The target is a DUF1566 domain-containing protein from Rhizobacter sp., and the sequence used here may be one domain of it. The binder is a 124-residue nanobody (VHH).

Target sequence: MDDWSKSFLSLRTVRGHFDGGPWTASVDRWGGERHQAMQCLAQHASSEAATAAQIAKWMGPPEQRLRCPSVECTAFSATAGNTSEVWVYHWRGAHDRLGFVMTAGRVRAASWAYVGE

Starting nanobody: QVQLQESGGGLVQAGGSLRLSCAASGRTFRISGMGWFRQAPGKEREFVAAVYLFKGYTYYADSVKGRFTISRDNAKNTVFLQMNSLKPEDTAVYYCAGSQQIAILRDEEDYDYWGKGTQVTVSS

The predicted pose of the binder on its target:
């Protein structure tokens, strides 16, 4: 867990192609280090029903917190009636985003929103 | 946008084995996990097994643990259900399902895509 958190937090400070910087494999590559760290953190958070505090510890503050129900929540498959919010973390700028779908203050699932859908 | 096609169902004697396959096509990069459900006559559809496509973590219903194995071939976006030591109570239509969510994937509501189903009949 600490390795994926450390990797994500470090890479989160790097401006890749989608943030106006140079194309950078560790940030921009599909299946690269940042993408893998976010996938692993999402898997862990979902399997542990992580609290918002745990996610914030592992990943820092989210770029967005979406109140549900709303149109924005549907981008993350957060349509269940007991969904309270989605915590959104950017992978590649606002182009590809990971949402932690929260029910009763705990992660029920994570969902990716990719541009082109 | 995602199509799921099951194959490998059929008739088998108790104690026998079958291997089900489910091929995903279309926008398959959106699928985070896949699973199998089954529905016997007069019963509600029930969870059988699931696998995450990224790390290969698996989950099983208690009734099939030790007898069934779910596996995947990421290169072909295909999952398999190896069913060993089959019993008459395993007789059902088996459905492949796919999810865009990273979740435990034990509930039907976790899945976004469904196959048409394949019949498995276990005779005594």
């Amino acid at each position: 867990m600490d390795d994926w958190s450390k990797s994500f937090l470090s890479l989160r400070t790097v401006r890749g192609h989608f943030d106006g910087g140079p194309w950078t494999a560790s940030v921009d590559r599909w299946g690269g280090e940042r993408h893998q760290a976010m996938q692993c953190l999402a898997q862990h958070a979902s399997s542990e029903a992580a609290t918002a505090a745990q996610i914030a510890k592992w990943m820092g503050p989210p770029e967005q917190r979406l109140r549900c129900p709303s149109v924005e929540c549907t981008a993350f498959s957060a349509t269940a009636g007991n969904t309270s919010e989605v915590w959104v973390y950017h992978w590649r700028g606002a182009h590809d985003r990971l949402g932690f779908v929260m029910t009763a203050g705990r992660v029920r699932a994570a969902s990716w929103a990719y541009v082109g859908e | 946008q995602v199509q799921l096609q099951e194959s490998g169902g059929g008739l088998v004697q108790a104690g026998g084995s079958l291997r089900l396959s489910c091929a995903a096509s279309g926008r398959t990069f959106r699928i985070s996990g896949m699973g199998w459900f089954r529905q016997a006559p007069g019963k509600e559809r029930e969870f059988v097994a699931a696998v995450y496509l990224f790390k290969g973590y698996t989950y099983y219903a208690d009734s099939v643990k030790g007898r069934f194995t779910i596996s995947r071939d990421n290169a072909k976006n295909t999952v398999f259900l190896q069913m060993n030591s089959l019993k008459p109570e395993d007789t059902a239509v088996y459905y492949c399902a796919g999810s865009q969510q990273i979740a435990i994937l034990r509930d039907e509501e976790d899945y976004d895509y469904w196959g048409k189903g394949t019949q498995v009949t276990v005779s005594s």

The site on the target combines a helical face (Q36, Q39, C40, A42, Q43, S46 and S47), strand residues (R108 to W112, and Y114), and neighbours including the loop residues W30, S77 and E117. Numbering is sequential along each chain and follows no antibody scheme. The nanobody's CDR1 loop meets target W30, Y114 and E117, CDR2 lies against the helical face, and CDR3 spans helix and strand.

All structures and effects on binding are computed, so they are plausible estimates rather than measurements. Each mutant is built from and compared with the current lead, initially the starting nanobody. Mutations are always in the binder.

## Mutant 1: F54->Q

F54, in CDR2, rests against target Q36, Q39 and C40. Replacing it with glutamine is predicted to be damaging. No reliable complex emerges, possibly because a flexible amide cannot cover the helix as a flat, nonpolar ring does.

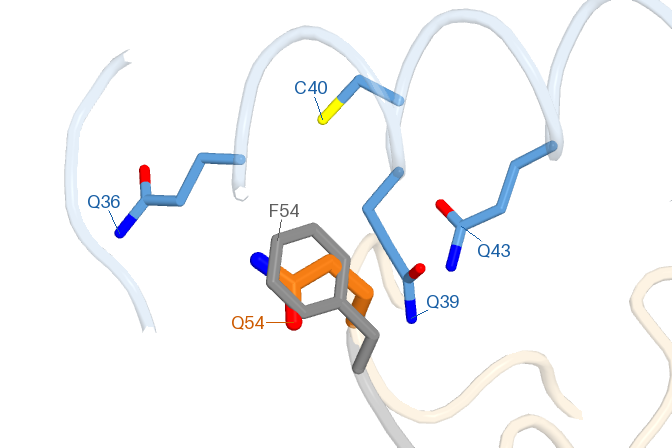
F54->Q beside target Q36, Q39, C40 and Q43, with the old side chain gray, the new one orange and target residues blue. The close-ups each come from a single predicted structure, whose polar contacts are dashed; the description keeps to bonds found in a majority of the models.

## Mutant 2: F54->N

Asparagine, a shorter amide, replaces the same ring at target Q36, Q39 and C40. The mutant is inferior by the score. Its placement is uncertain, and lost nonpolar surface is again a likely cause.

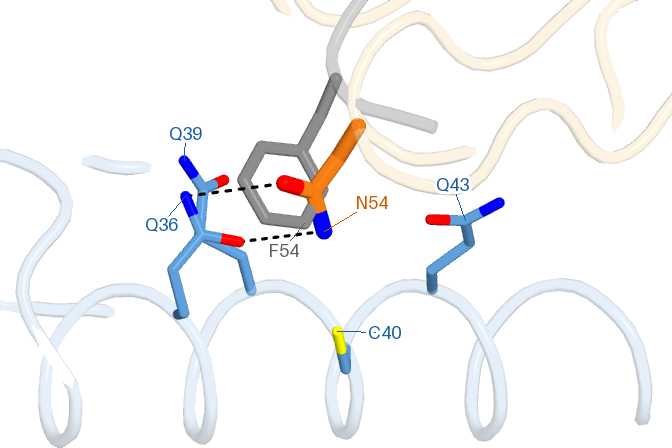
F54->N beside target Q36, Q39, C40 and Q43.

## Mutant 3: F54->S

Serine puts a small hydroxyl side chain where F54 meets the target helix. This is predicted to be damaging, and the starting nanobody remains the current lead. There is no dependable pose to inspect, but serine probably leaves much of the ring's space empty.

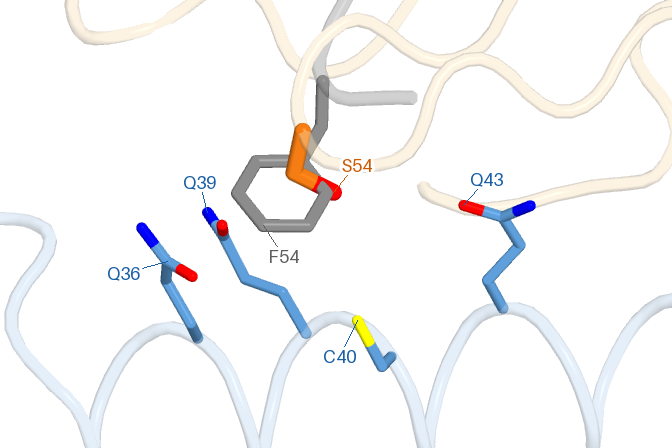
F54->S beside target Q36, Q39, C40 and Q43.

## Mutant 4: Y52->G and Y57->S

Both CDR2 tyrosines lean on target Q43. Their joint replacement is predicted to be tolerated, though it is not carried forward. G52 only grazes Q43, while S57 hydrogen-bonds to it.

Binder L53 now reaches target Q39, and F54 trades target C40 for G31 and H35. In CDR3, I102 loses its backbone hydrogen bond to target S46, and A103 leaves target A109. These gains and losses may roughly cancel.

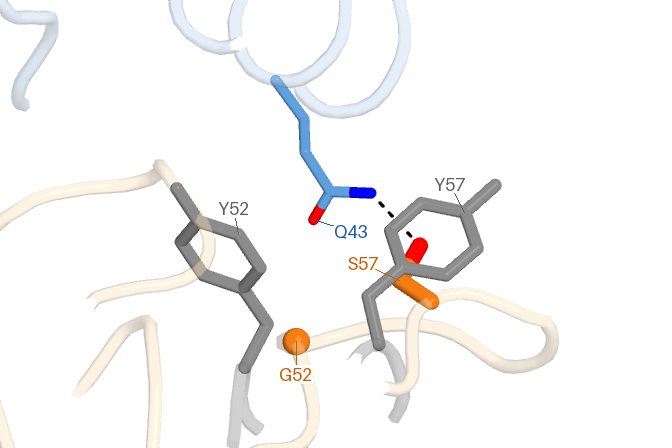
Y52->G and Y57->S around target Q43.

## Mutant 5: R30->D and Y57->Q

R30, in CDR1, forms a salt bridge with target E117, and Y57 contacts target Q43. By the score, the double mutant is inferior, and its binding position is unresolved. Aspartate near glutamate could cause repulsion, but that effect cannot be separated from the change at 57.

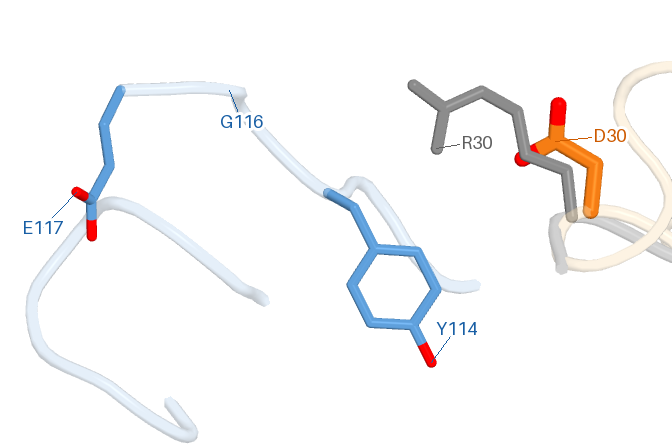
R30->D near target Y114, G116 and E117.

## Mutant 6: Y57->I

Here the tyrosine at 57, against target Q43, becomes isoleucine. The mutation is predicted to be advantageous and enters the current lead. I57 keeps the Q43 contact, so the partners alone do not explain the gain. A compact, branched side chain may simply fit more easily.

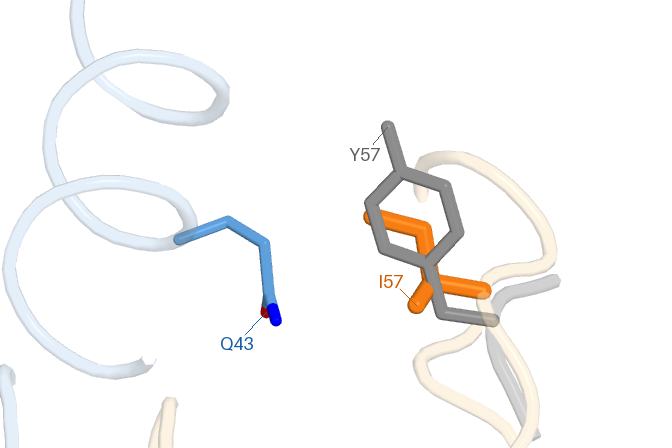
Y57->I next to target Q43.

## Mutant 7: K55->N

K55, in CDR2, lies against target C40. With asparagine here, the mutant is far superior by the score and becomes the current lead.

N55 only brushes target Q36, C40 and Q43, but other contacts shift. Binder F54 exchanges its packing against target Q36 for a backbone hydrogen bond and also reaches Q43, while binder I102 gains target Q39. Removing a long, charged side chain may let the loops settle onto the helix. A mutation can thus matter through contacts made by other residues.

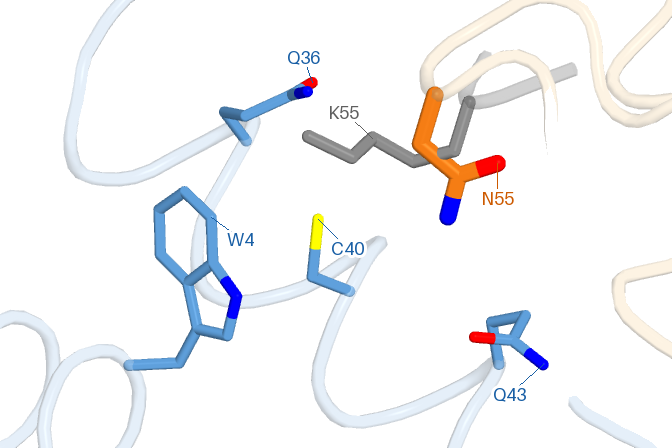
K55->N with target W4, Q36, C40 and Q43.

## Mutant 8: S32->Q and A103->V

S32, in CDR1, lightly touches target Q39 and W112, while A103, in CDR3, sits on target A109. The pair is predicted to be advantageous, and both mutations join the current lead.

Q32 extends its faint contacts to target Y114, V103 stays on A109, and the starting design's salt bridge between binder D110 and target R108 reappears. Valine may fill the space over the strand more fully, although neither mutation can be credited alone.

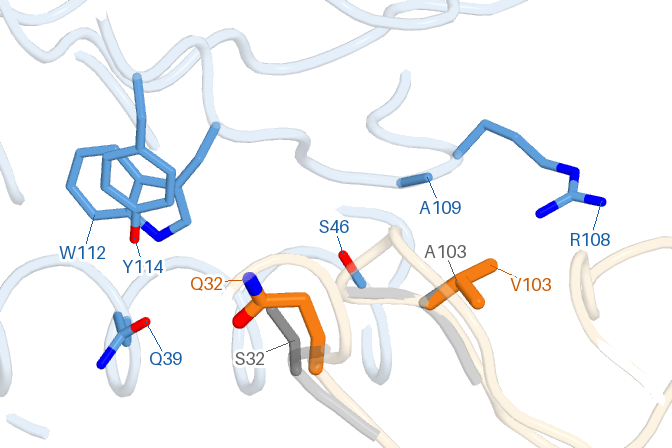
S32->Q and A103->V with target Q39, S46, R108, A109, W112 and Y114.

## Mutant 9: F54->Q

In the current lead, F54 covers target Q39, C40 and Q43 and makes a backbone hydrogen bond to Q36. Glutamine in this setting is predicted to be severely damaging.

Q54 retains only Q39, to which it hydrogen-bonds. Binder Q101 also loses a hydrogen bond to target S111, and binder I102 loses target Q39. The new polar bond apparently cannot repay the loss of broad packing.

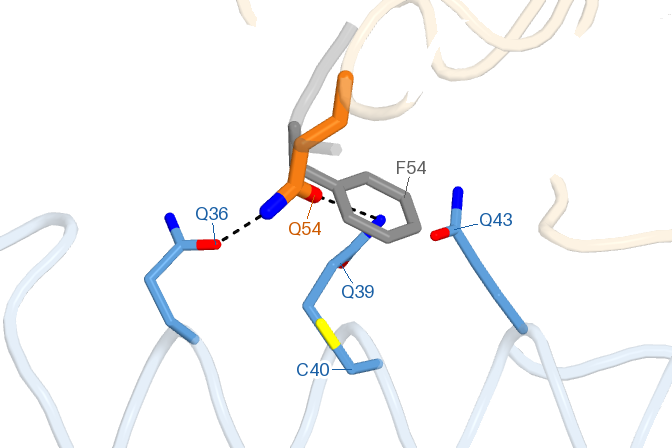
F54->Q among target Q36, Q39, C40 and Q43.

## Mutant 10: Q101->L

Q101, in CDR3, touches target A109 and hydrogen-bonds to S111. Leucine is predicted to be tolerated, but the current lead keeps glutamine. L101 merely skims target S77, R108, A110 and S111. The original hydrogen bond may be worth little, since water can satisfy the same groups.

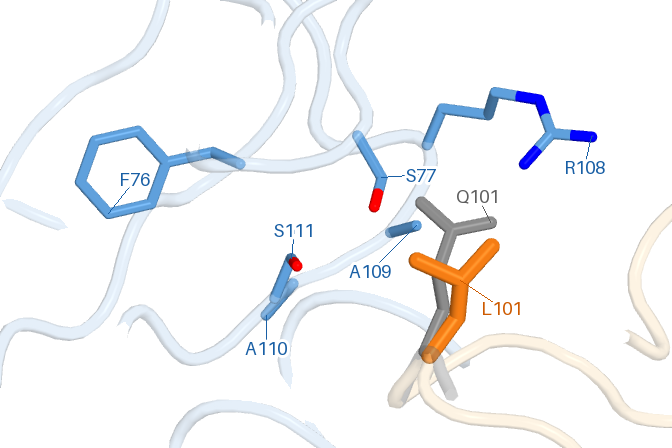
Q101->L with target F76, S77 and R108 to S111.

## Mutant 11: Y52->R and V103->Q

Y52 contacts target Q43 on the helix, and V103 contacts target A109 on the strand. Changing both gives a mutant far inferior by the score, with no trustworthy docked arrangement. Flexible polar side chains may disturb either packing site, and their separate effects are unknown.

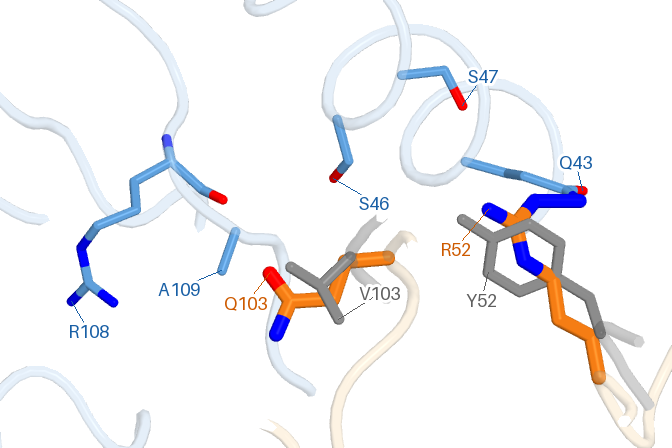
Y52->R and V103->Q with target Q43, S46, S47, R108 and A109.

## Mutant 12: F54->Y and I104->Y

Tyrosines replace F54, which covers target Q39, C40 and Q43, and CDR3 residue I104, which rests on target S47. The combination is predicted to be highly damaging. The nanobody cannot be placed with confidence. Either larger side chain could crowd the interface, but this pair cannot show which.

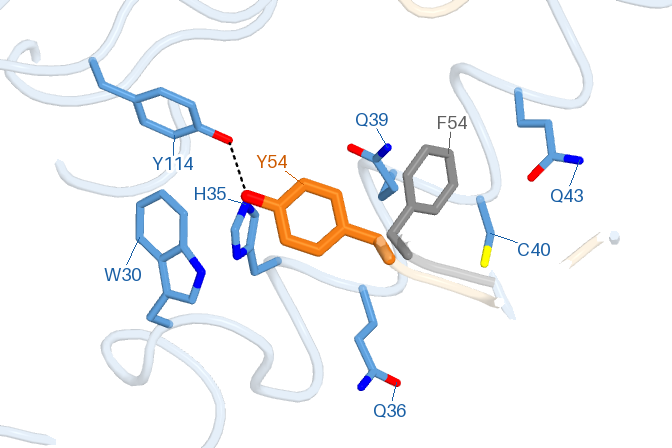
F54->Y with target W30, H35, Q36, Q39, C40, Q43 and Y114.

## Mutant 13: D110->Q

D110, in CDR3, pairs with the positive charge of target R108. The neutral glutamine mutant is inferior by the score. Q110 finds no lasting partner, and binder I104 loses target S47. The salt bridge probably helps hold CDR3 in position.

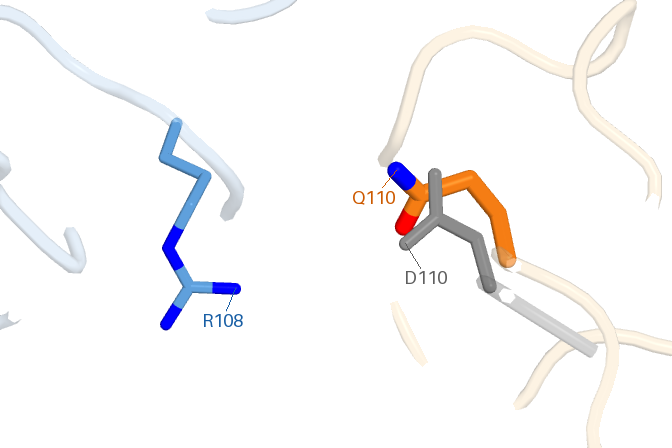
D110->Q near target R108.

## Mutant 14: Q32->R

Binder Q32 makes glancing contact with target Q39, W112 and Y114. Arginine is about level by the score and is not adopted. R32 hydrogen-bonds to Q39, but the cost of immobilizing a long, well-hydrated side chain may offset that gain.

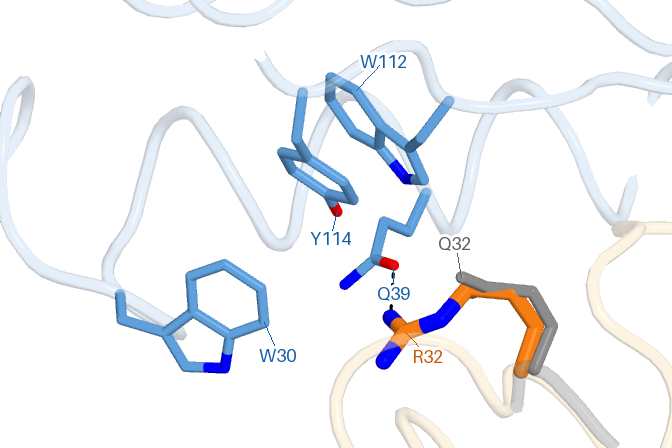
Q32->R with target W30, Q39, W112 and Y114.

## Mutant 15: F29->L

F29, in CDR1, nestles against target W30, Y114 and E117. Leucine is predicted to be damaging here. L29 keeps only W30, which suggests that spanning this patch takes the breadth of a ring as well as hydrophobicity.

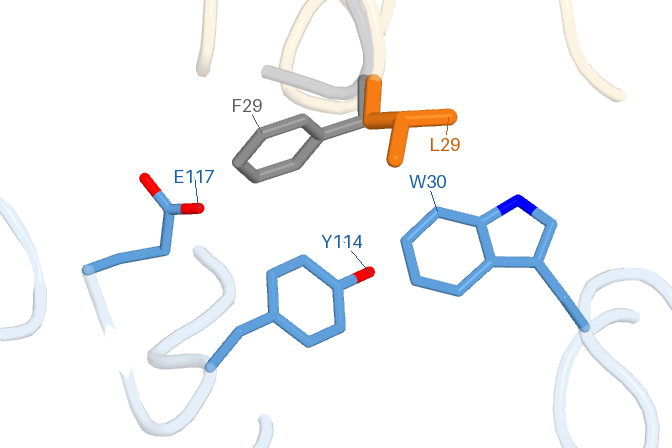
F29->L beside target W30, Y114 and E117.

## Mutant 16: F54->Y

This mutation adds just a hydroxyl to the ring lying over target Q39, C40 and Q43. By the score, the result is far inferior.

Y54 lies against target Q36 and Q39, without C40, Q43 or the backbone hydrogen bond. Binder Q32 gains a hydrogen bond to target Q39, but Q101 loses target A109 and S111, and I102 loses target Q39. Accommodating the hydroxyl probably displaces the ring and unsettles CDR3. F54->Y is therefore enough for a large predicted loss, and the effect of I104->Y remains unknown.

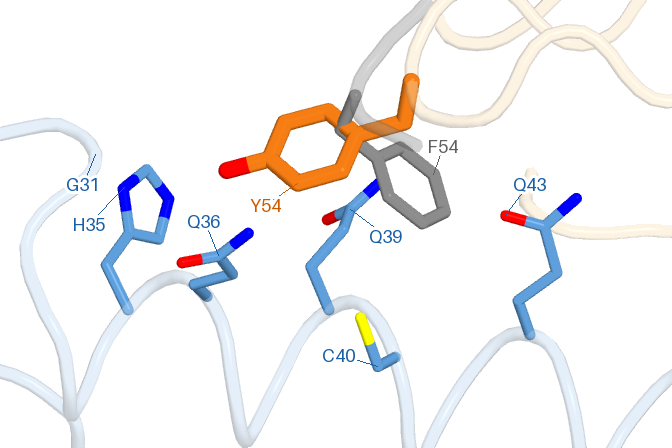
F54->Y with target G31, H35, Q36, Q39, C40 and Q43.

## The resulting design

Mutant 8 is the best overall. It carries S32->Q, K55->N, Y57->I and A103->V and is far superior to the starting nanobody by the score, with an interface predicted at moderate confidence.

Final nanobody: QVQLQESGGGLVQAGGSLRLSCAASGRTFRIQGMGWFRQAPGKEREFVAAVYLFNGITYYADSVKGRFTISRDNAKNTVFLQMNSLKPEDTAVYYCAGSQQIVILRDEEDYDYWGKGTQVTVSS

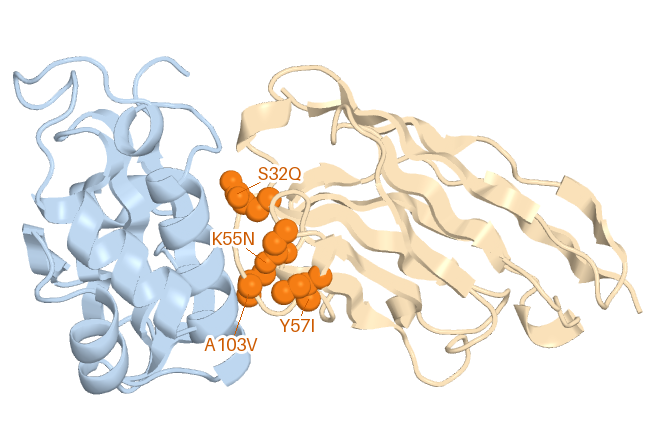
The whole final complex, with the target pale blue, the binder pale orange and side chains that differ from the start as orange spheres.

## What the target asks of a binder

The predictions favor nonpolar packing supported by a salt bridge. The clearest preference is for phenylalanine at binder position 54, over target Q39, C40 and Q43. They also favor an aromatic ring at 29, against target W30 and Y114, and a negative charge at 110, facing target R108. Binder I102 links the target's helix and strand and makes a backbone-to-backbone hydrogen bond with A110, although no mutant tests its importance.

Around this core, the favored binder residues are asparagine over lysine at 55, isoleucine over tyrosine at 57, and Q32 together with V103. Positions 32 and 101 allow some variation, and an added hydrogen bond need not improve predicted binding. The predictions argue against polar replacements at 54, even tyrosine, against shrinking F29 to leucine, and against neutralizing D110. They also disfavor the pairs R30->D with Y57->Q and Y52->R with V103->Q.